The target is a GPW/gp25 family protein from Actinomycetes: MDLASGAMLLRQSVWIILVTEPGERLMRPDFGCGLRRFLSAPNTPGTRAAIARAVEDALSVWEPRITLSAVDVSPGVDPTLAVITVSYTHVRDGSAADLRIAVPVGTARTTGV

We start from a helical minibinder of 73 residues: SRIESYQEMRQAANDFLDRVRREKGTNRVSERELREFQERVLRERGPEFRRNGFSDARTREFLRKMVAVRAAQ

Predicted starting complex, target first:
């Protein structure tokens, strides 16, 4: 495994935590972030703050090899998306990295029922 | 900030388990030892964590998980 693949594996670990729902891992049922609960939520500042808190909680517990610098959750150009940007440093060498993912939240008529 | 609170909880959990390893030569932590650790952290830092949005119950939960994660390393 070369040094470039080490950084890639850590990014993959961060991504896995974010997309994993608690209960998906039998031996670790509280592992994950729980972002699916926001699928039907409106794309409001309150929802985006709750997403940021969920991301902070999950990464701070489950990925000890990083230190979070920031978690930003902004509305996407597409209003059915929330764009999560995680900025972090590697504990071992202090190098900085980030990860950006877009997650669906309520559509223009998501919760309109 | 919330991020600073997580860093403090992580450091406390690591220091606690590192002490258990030094004194007992094991990663095994009894429920009594864990409870005593959690209550010590809450006495010392609880008000700060509450200001940053962490209930005492959430703080205990995070400390338990962080100790478990550290023990697995």
């Amino acid at each position: 495994m070369d040094l470039a693949s080490g950084a890639m594996l850590l990014r993959q670990s961060v991504w896995i935590i974010l997309v994993t729902e608690p209960g998906e891992r039998l031996m670790r049922p509280d592992f994950g972030c729980g972002l699916r609960r926001f699928l039907s939520a409106p794309n409001t500042p309150g929802t985006r703050a709750a997403i940021a808190r969920a991301v902070e909680d999950a990464l701070s517990v489950w990925e000890p090899r990083i230190t979070l610098s920031a978690v930003d959750v902004s509305p996407g150009v597409d209003p059915t998306l929330a764009v999560i940007t995680v900025s972090y440093t590697h504990v071992r060498d202090g190098s900085a990295a980030d990860l950006r993912i877009a997650v669906p939240v309520g559509t223009a008529r998501t919760t309109g029922v | 900030s919330r991020i600073e609170s997580y860093q403090e909880m992580r450091q406390a959990a690591n220091d606690f388990l590192d002490r258990v390893r030094r004194e007992k030569g094991t990663n095994r932590v009894s429920e009594r030892e864990l409870r005593e650790f959690q209550e010590r952290v809450l006495r010392e830092r609880g008000p700060e964590f509450r200001r940053n949005g962490f209930s005492d119950a959430r703080t205990r939960e995070f400390l338990r998980k962080m100790v478990a994660v550290r023990a697995a390393q």

The site includes a target helix carrying Arg53, Glu56, Asp57, Ser60, Val61 and Trp62, a loop through Pro64, and a strand from Ile66 to Val71, with Asp30 on a separate loop. The binder meets it with its first and third helices. Every structure and every shift in binding we discuss is a computational prediction, unconfirmed by measurement. Each trial makes substitutions in the best binder so far, the parent sequence, and is compared with it.

## Trial 1

We change Tyr6 to Arg, Arg10 to Gln and Phe62 to Leu. In helix 1, Tyr6 lies against the target's Glu56, Asp57 and Ser60 and hydrogen-bonds to Asp57, while Arg10 bonds to the backbone of Ser60 and Val61 and touches Pro64. In helix 3, Phe62 covers target Asp57 and Val61.

Predicted binding is about the same, so the parent sequence stays. Arg6 forms salt bridges with Glu56 and Asp57, Leu62 makes little contact, and the binder's Gln10 and Gln7 bond to the target backbone at Ile66 and Leu68. Binder Arg2 loses its bridge to Asp57 and sits near the target's similarly charged Arg53, so gains and losses may cancel.

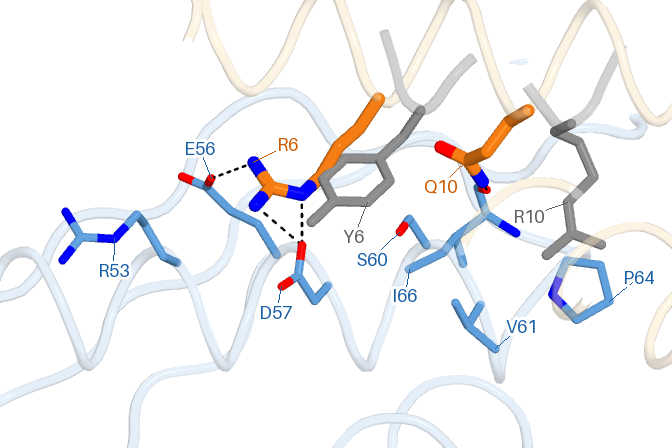
Tyr6 to Arg and Arg10 to Gln, with old side chains gray, new ones orange, and target residues including Glu56, Asp57, Ser60 and Ile66 blue. These views use one predicted model apiece and draw its polar contacts as dashes; a bond that most other predictions lack is treated as absent in the text.

## Trial 2

Next come Phe54 to Tyr, Arg58 to Lys and Phe62 to His. Phe54 sits in a loop without lasting target contact, Arg58 in helix 3 pairs with target Asp57, and Phe62 rests on Asp57 and Val61.

The variant is inferior by the score. Tyr54 and Lys58 only graze Asp57, while His62 keeps both neighbours. A polar ring may suit the hydrophobic Val61 less well, though we cannot separate the substitutions.

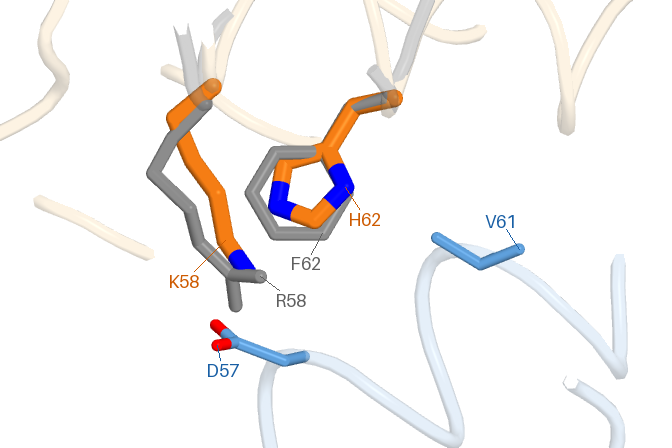
Phe62 to His and Arg58 to Lys, beside target Asp57 and Val61.

## Trial 3

Phe54 to Tyr returns, with Lys65 to Arg and Val69 to Ile in helix 3. Lys65 makes a salt bridge to target Asp30 and touches Val61; Val69 nestles against target Trp62 and Pro64.

Predicted binding is far weaker, and no reliable bound arrangement emerges. Perhaps this face of helix 3 has little room for larger side chains.

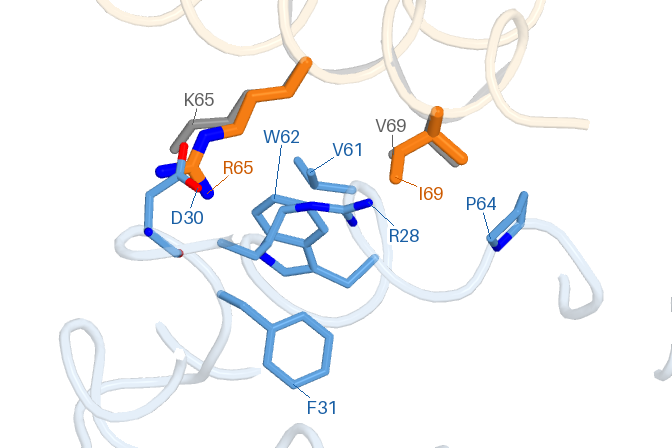
Val69 to Ile and Lys65 to Arg, overlaid on the parent's pose near target Asp30, Val61, Trp62 and Pro64.

## Trial 4

Here we pair Tyr6 to Arg with Arg10 to Asn, replacing the ring over target Glu56 and Asp57 and the side chain bonded to the backbone of Ser60 and Val61.

The result is weaker predicted binding. Arg6 bridges to both acids, but binder Arg2 again approaches target Arg53. Asn10 holds only the Ser60 backbone, and may be too short to reach the strand as glutamine did.

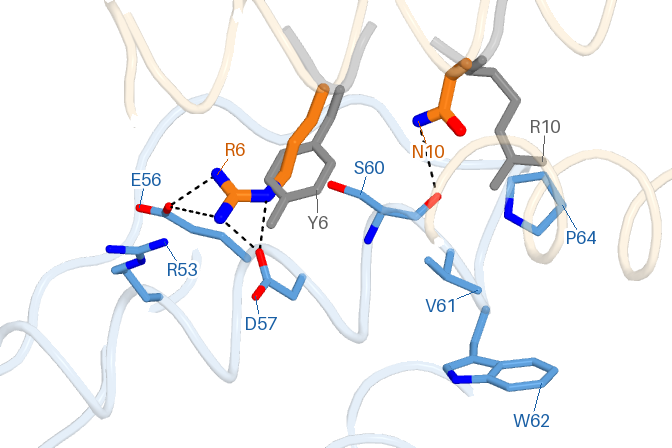
Tyr6 to Arg and Arg10 to Asn, facing target Glu56, Asp57, Ser60 and Val61.

## Trial 5

Now take Arg10 to Gln, Phe54 to Pro and Gln73 to Ala. Arg10 grips the end of the target helix, Phe54 has no regular partner, and the terminal Gln73 just brushes target Pro64.

By the score, this is far inferior. The binder cannot be placed with confidence, leaving no contacts to interpret. Proline might distort the loop before helix 3, but it is not tested alone.

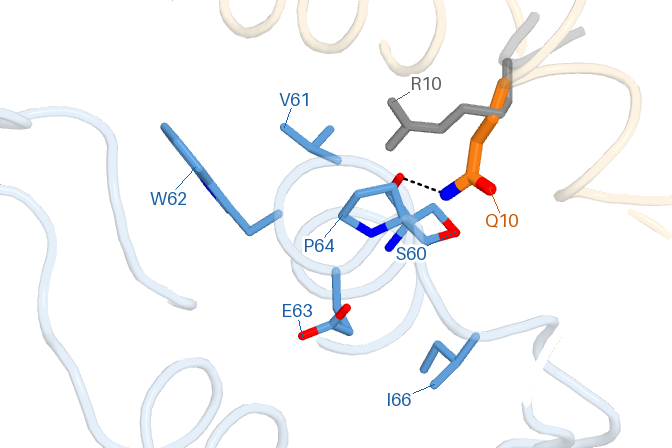
Arg10 to Gln, near target Ser60, Val61, Pro64 and Ile66.

## Trial 6

The substitutions are Tyr6 to Lys, Glu39 to Arg and Phe62 to Lys. Both rings lie on the target helix and touch Asp57, whereas Glu39, in helix 2, makes no sustained contact.

Predicted binding becomes much weaker, and the docking is uncertain. Flexible, charged lysines probably replace the packing of two rings poorly, even beside acidic residues.

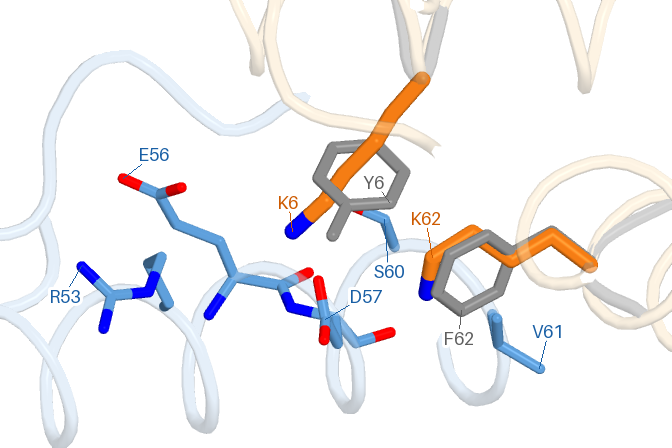
Tyr6 to Lys and Phe62 to Lys, superimposed on the parent's pose by target Glu56, Asp57, Ser60 and Val61.

## Trial 7

We combine Arg10 to Gln with Phe62 to Ile. Recall that Arg10 bonds to the target backbone at Ser60 and Val61, and Phe62 covers Asp57 and Val61.

This pair is superior by the score, and both substitutions enter the parent sequence. Gln10 hydrogen-bonds to the backbone of target Ile66, and binder Gln7 to that of Leu68. Binder Ile3 shifts from Leu68 to Glu56 and Ala70, while Ile62 only skims Val61. Glutamine's amide suits the exposed backbone of a strand, which may explain the gain, although Ile62 could contribute. Trial 1 made similar strand bonds without improving, which hints that keeping Tyr6 matters.

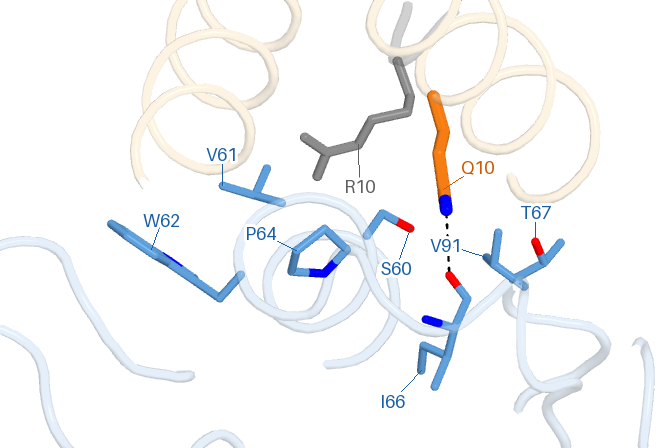
Arg10 to Gln, with target Ser60, Val61, Pro64, Ile66 and Thr67.

## Trial 8

Consider a single substitution, Asn14 to Leu, at a helix 1 position with no persistent target contact.

Predicted binding is stronger, and we carry Leu14 forward. It does not engage the target either, but binder Gln10 gains a hydrogen bond to target Thr67. Leucine favors helices more than asparagine does, so it may steady Gln10, one turn away.

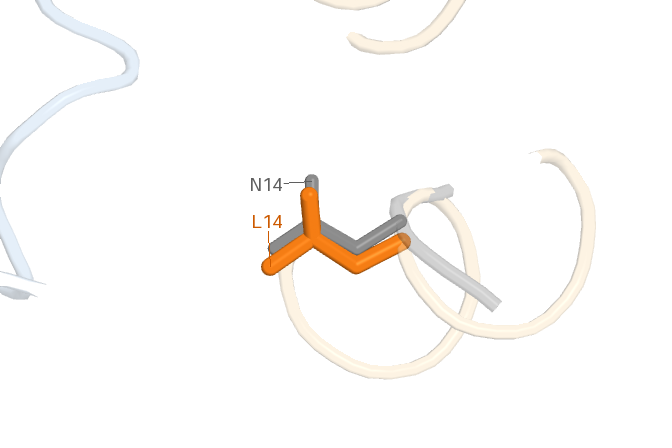
Asn14 to Leu, with no target residue close enough to draw.

## Trial 9

We change Glu8 to Lys in helix 1, and Asp56 to Pro and Ala68 to Glu in helix 3. None of these binder residues consistently touches the target.

The combination is superior by the score and becomes the parent sequence. The new residues also stay off the interface, and binder Arg58 loses its bridge to target Asp57, so contacts do not explain the gain. Proline may help define the start of helix 3.

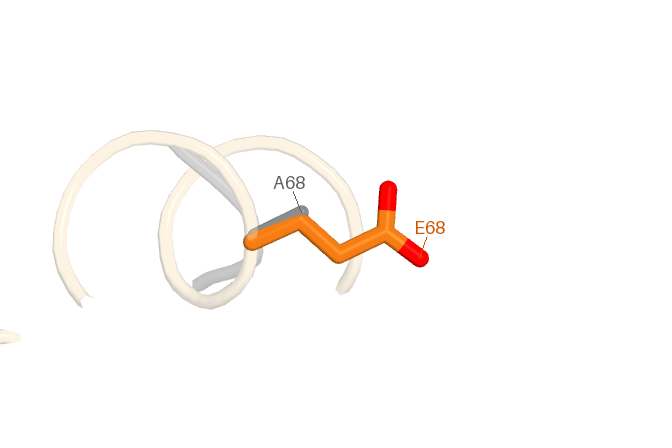
Ala68 to Glu, with no target residue near enough to appear.

## Trial 10

Next are Gln7 to Asn, Lys65 to Arg and Gln73 to Glu. Gln7 touches target Thr67 and bonds to the Leu68 backbone, Lys65 engages Asp30 and Val61, and Gln73 now rests on Pro64.

We get far weaker predicted binding, yet most contacts survive. Asn7 keeps the backbone bond but leaves Thr67, and binder Ile3 loses a contact with target Ser69. A looser fit along the strand is possible, though these small differences hardly account for so large a drop.

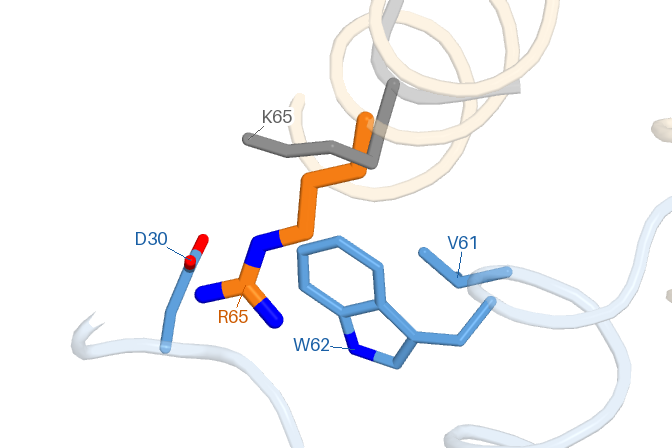
Lys65 to Arg, beside target Asp30, Val61 and Trp62.

## Trial 11

This time only Arg70 changes, to Tyr. In the parent sequence, this helix 3 arginine bonds to the backbone of target Ser60 and Val61 and lies against Pro64, the role Arg10 originally played.

The variant is far inferior by the score. Tyr70 keeps Ser60 and Pro64 but loses the Val61 bond, and binder Val69 comes off Pro64. Arginine probably fits because it offers several hydrogen-bond donors and a positive charge to the carbonyls at a helix end, which one hydroxyl cannot match.

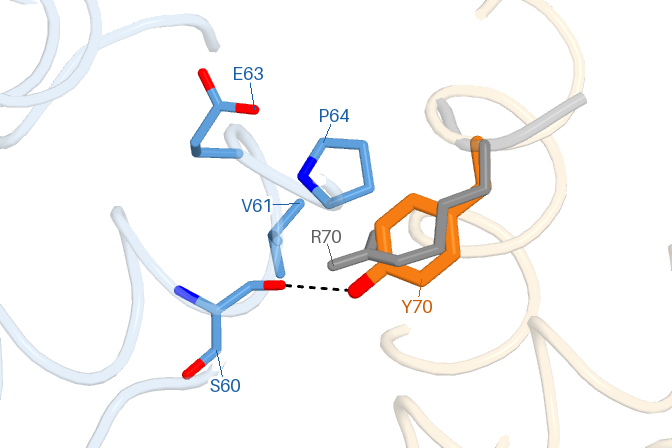
Arg70 to Tyr, near target Ser60, Val61, Glu63 and Pro64.

## Trial 12

Now we make Tyr6 to Gly, Gln10 to Met and Arg70 to Gln. The old residues hydrogen-bond, respectively, to target Asp57, to Ile66 and Thr67, and to Ser60 and Val61.

Binding is predicted to be much weaker, with no dependable placement of the binder. Each substitution could hurt: glycine removes the ring and loosens helices, methionine lacks the amide, and glutamine lacks arginine's reach and charge.

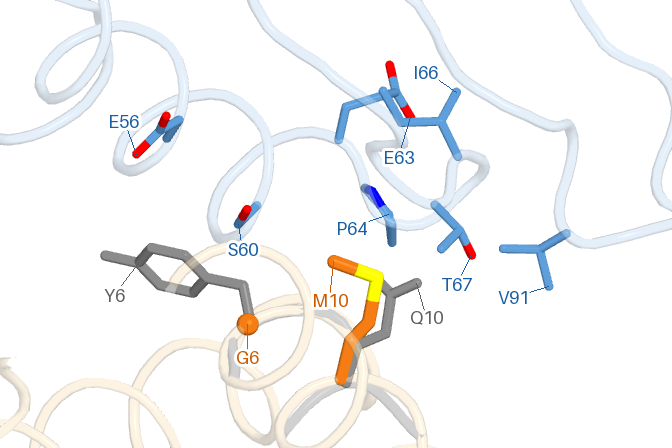
Gln10 to Met and Tyr6 to Gly, overlaid on the parent's pose by target Glu56, Ser60, Ile66 and Thr67.

## Trial 13

Tyr6 to Arg is joined by Lys65 to Asp. Tyr6 sits over target Glu56, Asp57 and Ser60, and Lys65 pairs with target Asp30.

By the score, the variant is greatly inferior, and its bound position is unresolved. Aspartate would plausibly repel Asp30, adding to any cost of losing the ring.

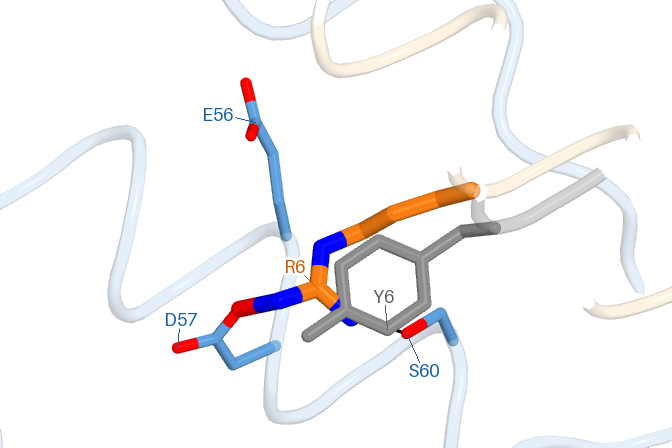
Tyr6 to Arg, with target Glu56, Asp57 and Ser60.

## Trial 14

At the same positions we try Tyr6 to Phe and Lys65 to Glu, again changing partners of target Asp57 and Asp30.

Predicted binding is far weaker, without a trustworthy model of the complex. Keeping a ring is not enough here. Repulsion from Asp30 is a likely cause, but phenylalanine also lacks the hydroxyl for bonding to Asp57.

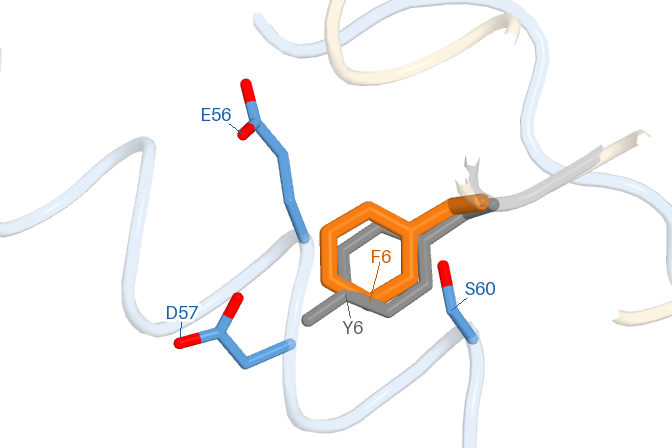
Tyr6 to Phe, laid onto the parent's pose beside target Glu56, Asp57 and Ser60.

## Trial 15

In helix 1 we change Arg2 to Trp, Ile3 to Lys and Tyr6 to His. Arg2 leans on target Arg53 and bridges to Glu56 and Asp57, the acids Tyr6 also touches. Ile3 contacts Glu56 and the strand from Leu68 to Ala70.

This design proves far inferior by the score. Trp2 and His6 both hydrogen-bond to Asp57, Lys3 bonds to the Ser69 backbone, and helix 3 gains contacts. However, Arg2's bridges and Ile3's packing are gone, and binder Gln7 and Gln10 release the strand backbone. Added contacts elsewhere apparently cannot compensate.

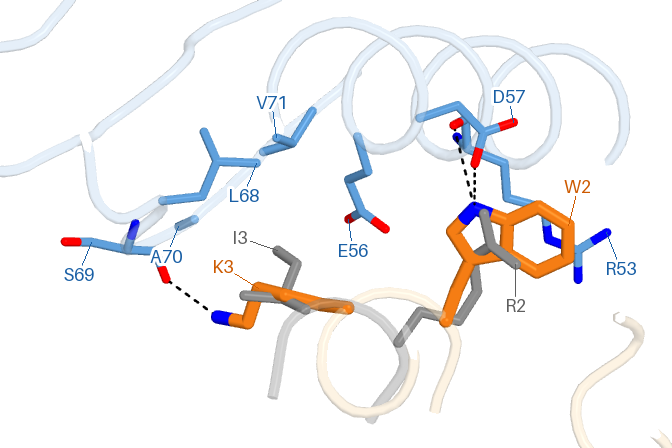
Arg2 to Trp and Ile3 to Lys, near target Arg53, Glu56, Asp57 and Leu68 through Val71.

## Trial 16

Here Tyr6 to Arg accompanies Pro56 to Asp. Tyr6 covers the target's acidic patch, while binder Pro56 has no stable contact.

Much weaker binding is predicted. Arg6 keeps tyrosine's neighbours, bridging to target Asp57 and bonding to Ser60, and binder Arg58 regains its own bridge to Asp57. The contacts leave the loss unexplained; the rigidity of the tyrosine, the proline or both may matter more than extra charge pairs.

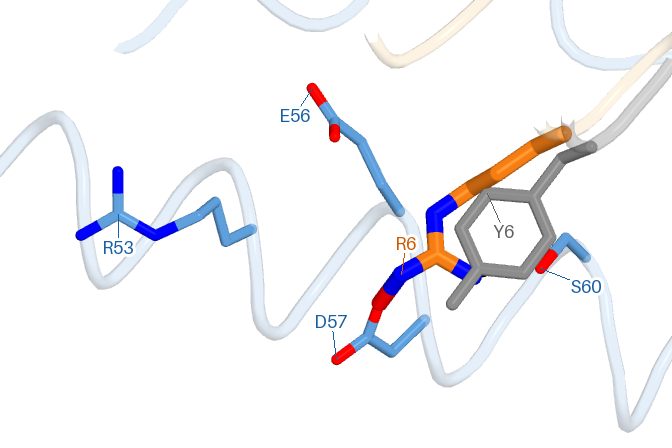
Tyr6 to Arg, among target Arg53, Glu56, Asp57 and Ser60.

## Trial 17

We change Tyr6 to Val and Gln7 to Arg. Tyr6 contacts Glu56, Asp57 and Ser60 on the target helix, and Gln7 contacts Thr67 and Leu68 on the strand.

The pair is far inferior by the score. Arg7 preserves the strand contacts and binder Arg58 bridges to Asp57, but Val6 reaches only Ser60, and binder Gln10 loses its bond to Thr67. Valine is probably too small to fill the ring's place, though Arg7 may share responsibility.

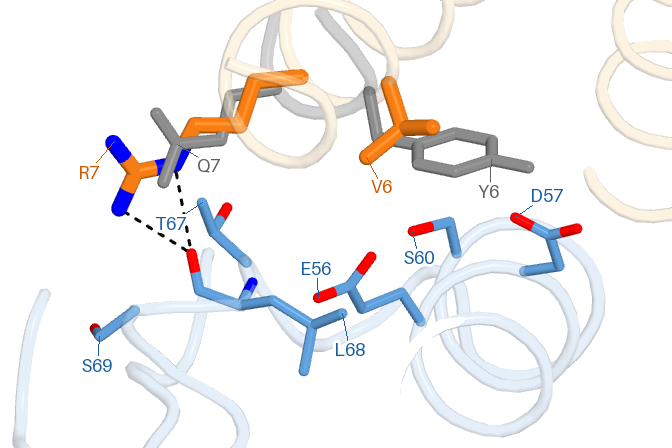
Tyr6 to Val and Gln7 to Arg, facing target Glu56, Asp57, Ser60, Thr67 and Leu68.

## What the target wants

The best design overall comes from trial 9: SRIESYQKMQQAALDFLDRVRREKGTNRVSERELREFQERVLRERGPEFRRNGFSPARTREILRKMVEVRAAQ

It carries Glu8 to Lys, Arg10 to Gln, Asn14 to Leu, Asp56 to Pro, Phe62 to Ile and Ala68 to Glu. Its predicted binding is far stronger than the starting design's, and its interface is modelled with confidence.

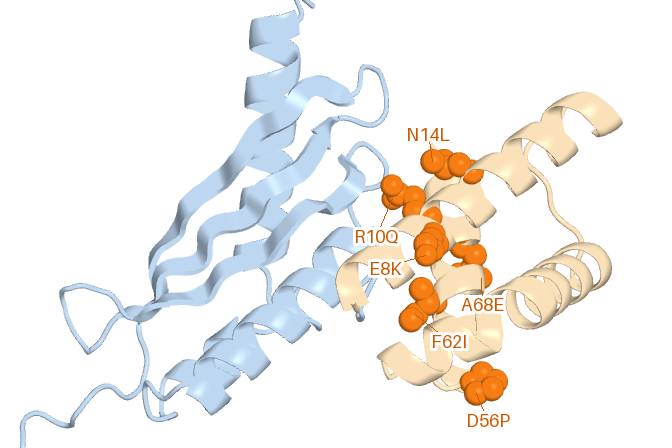
The whole final complex, with the target pale blue, the binder pale orange, and side chains that differ from the start as orange spheres.

In binder helix 1, the predictions favor a positive Arg2 for target Glu56 and Asp57, a hydrophobic Ile3 against Leu68 to Ala70, and Tyr6 with its ring on the target helix and a hydrogen bond to Asp57. Gln7 and Gln10 supply amides that reach the strand backbone.

In helix 3, they favor Lys65 opposite target Asp30, a compact Val69 against Trp62 and Pro64, and Arg70 bonding to the backbone of Ser60 and Val61. The binder's Met66 and Gln73 add packing on Ser60 and Pro64. Away from the interface, Leu14 helps on its own, while Lys8, Pro56 and Glu68 help as a group.

The predictions argue against tyrosine at binder position 70. They also discourage replacing Tyr6, putting an acid or arginine at 65, placing a polar residue at 62, or giving up the strand hydrogen bonds, although those lessons come from combined substitutions.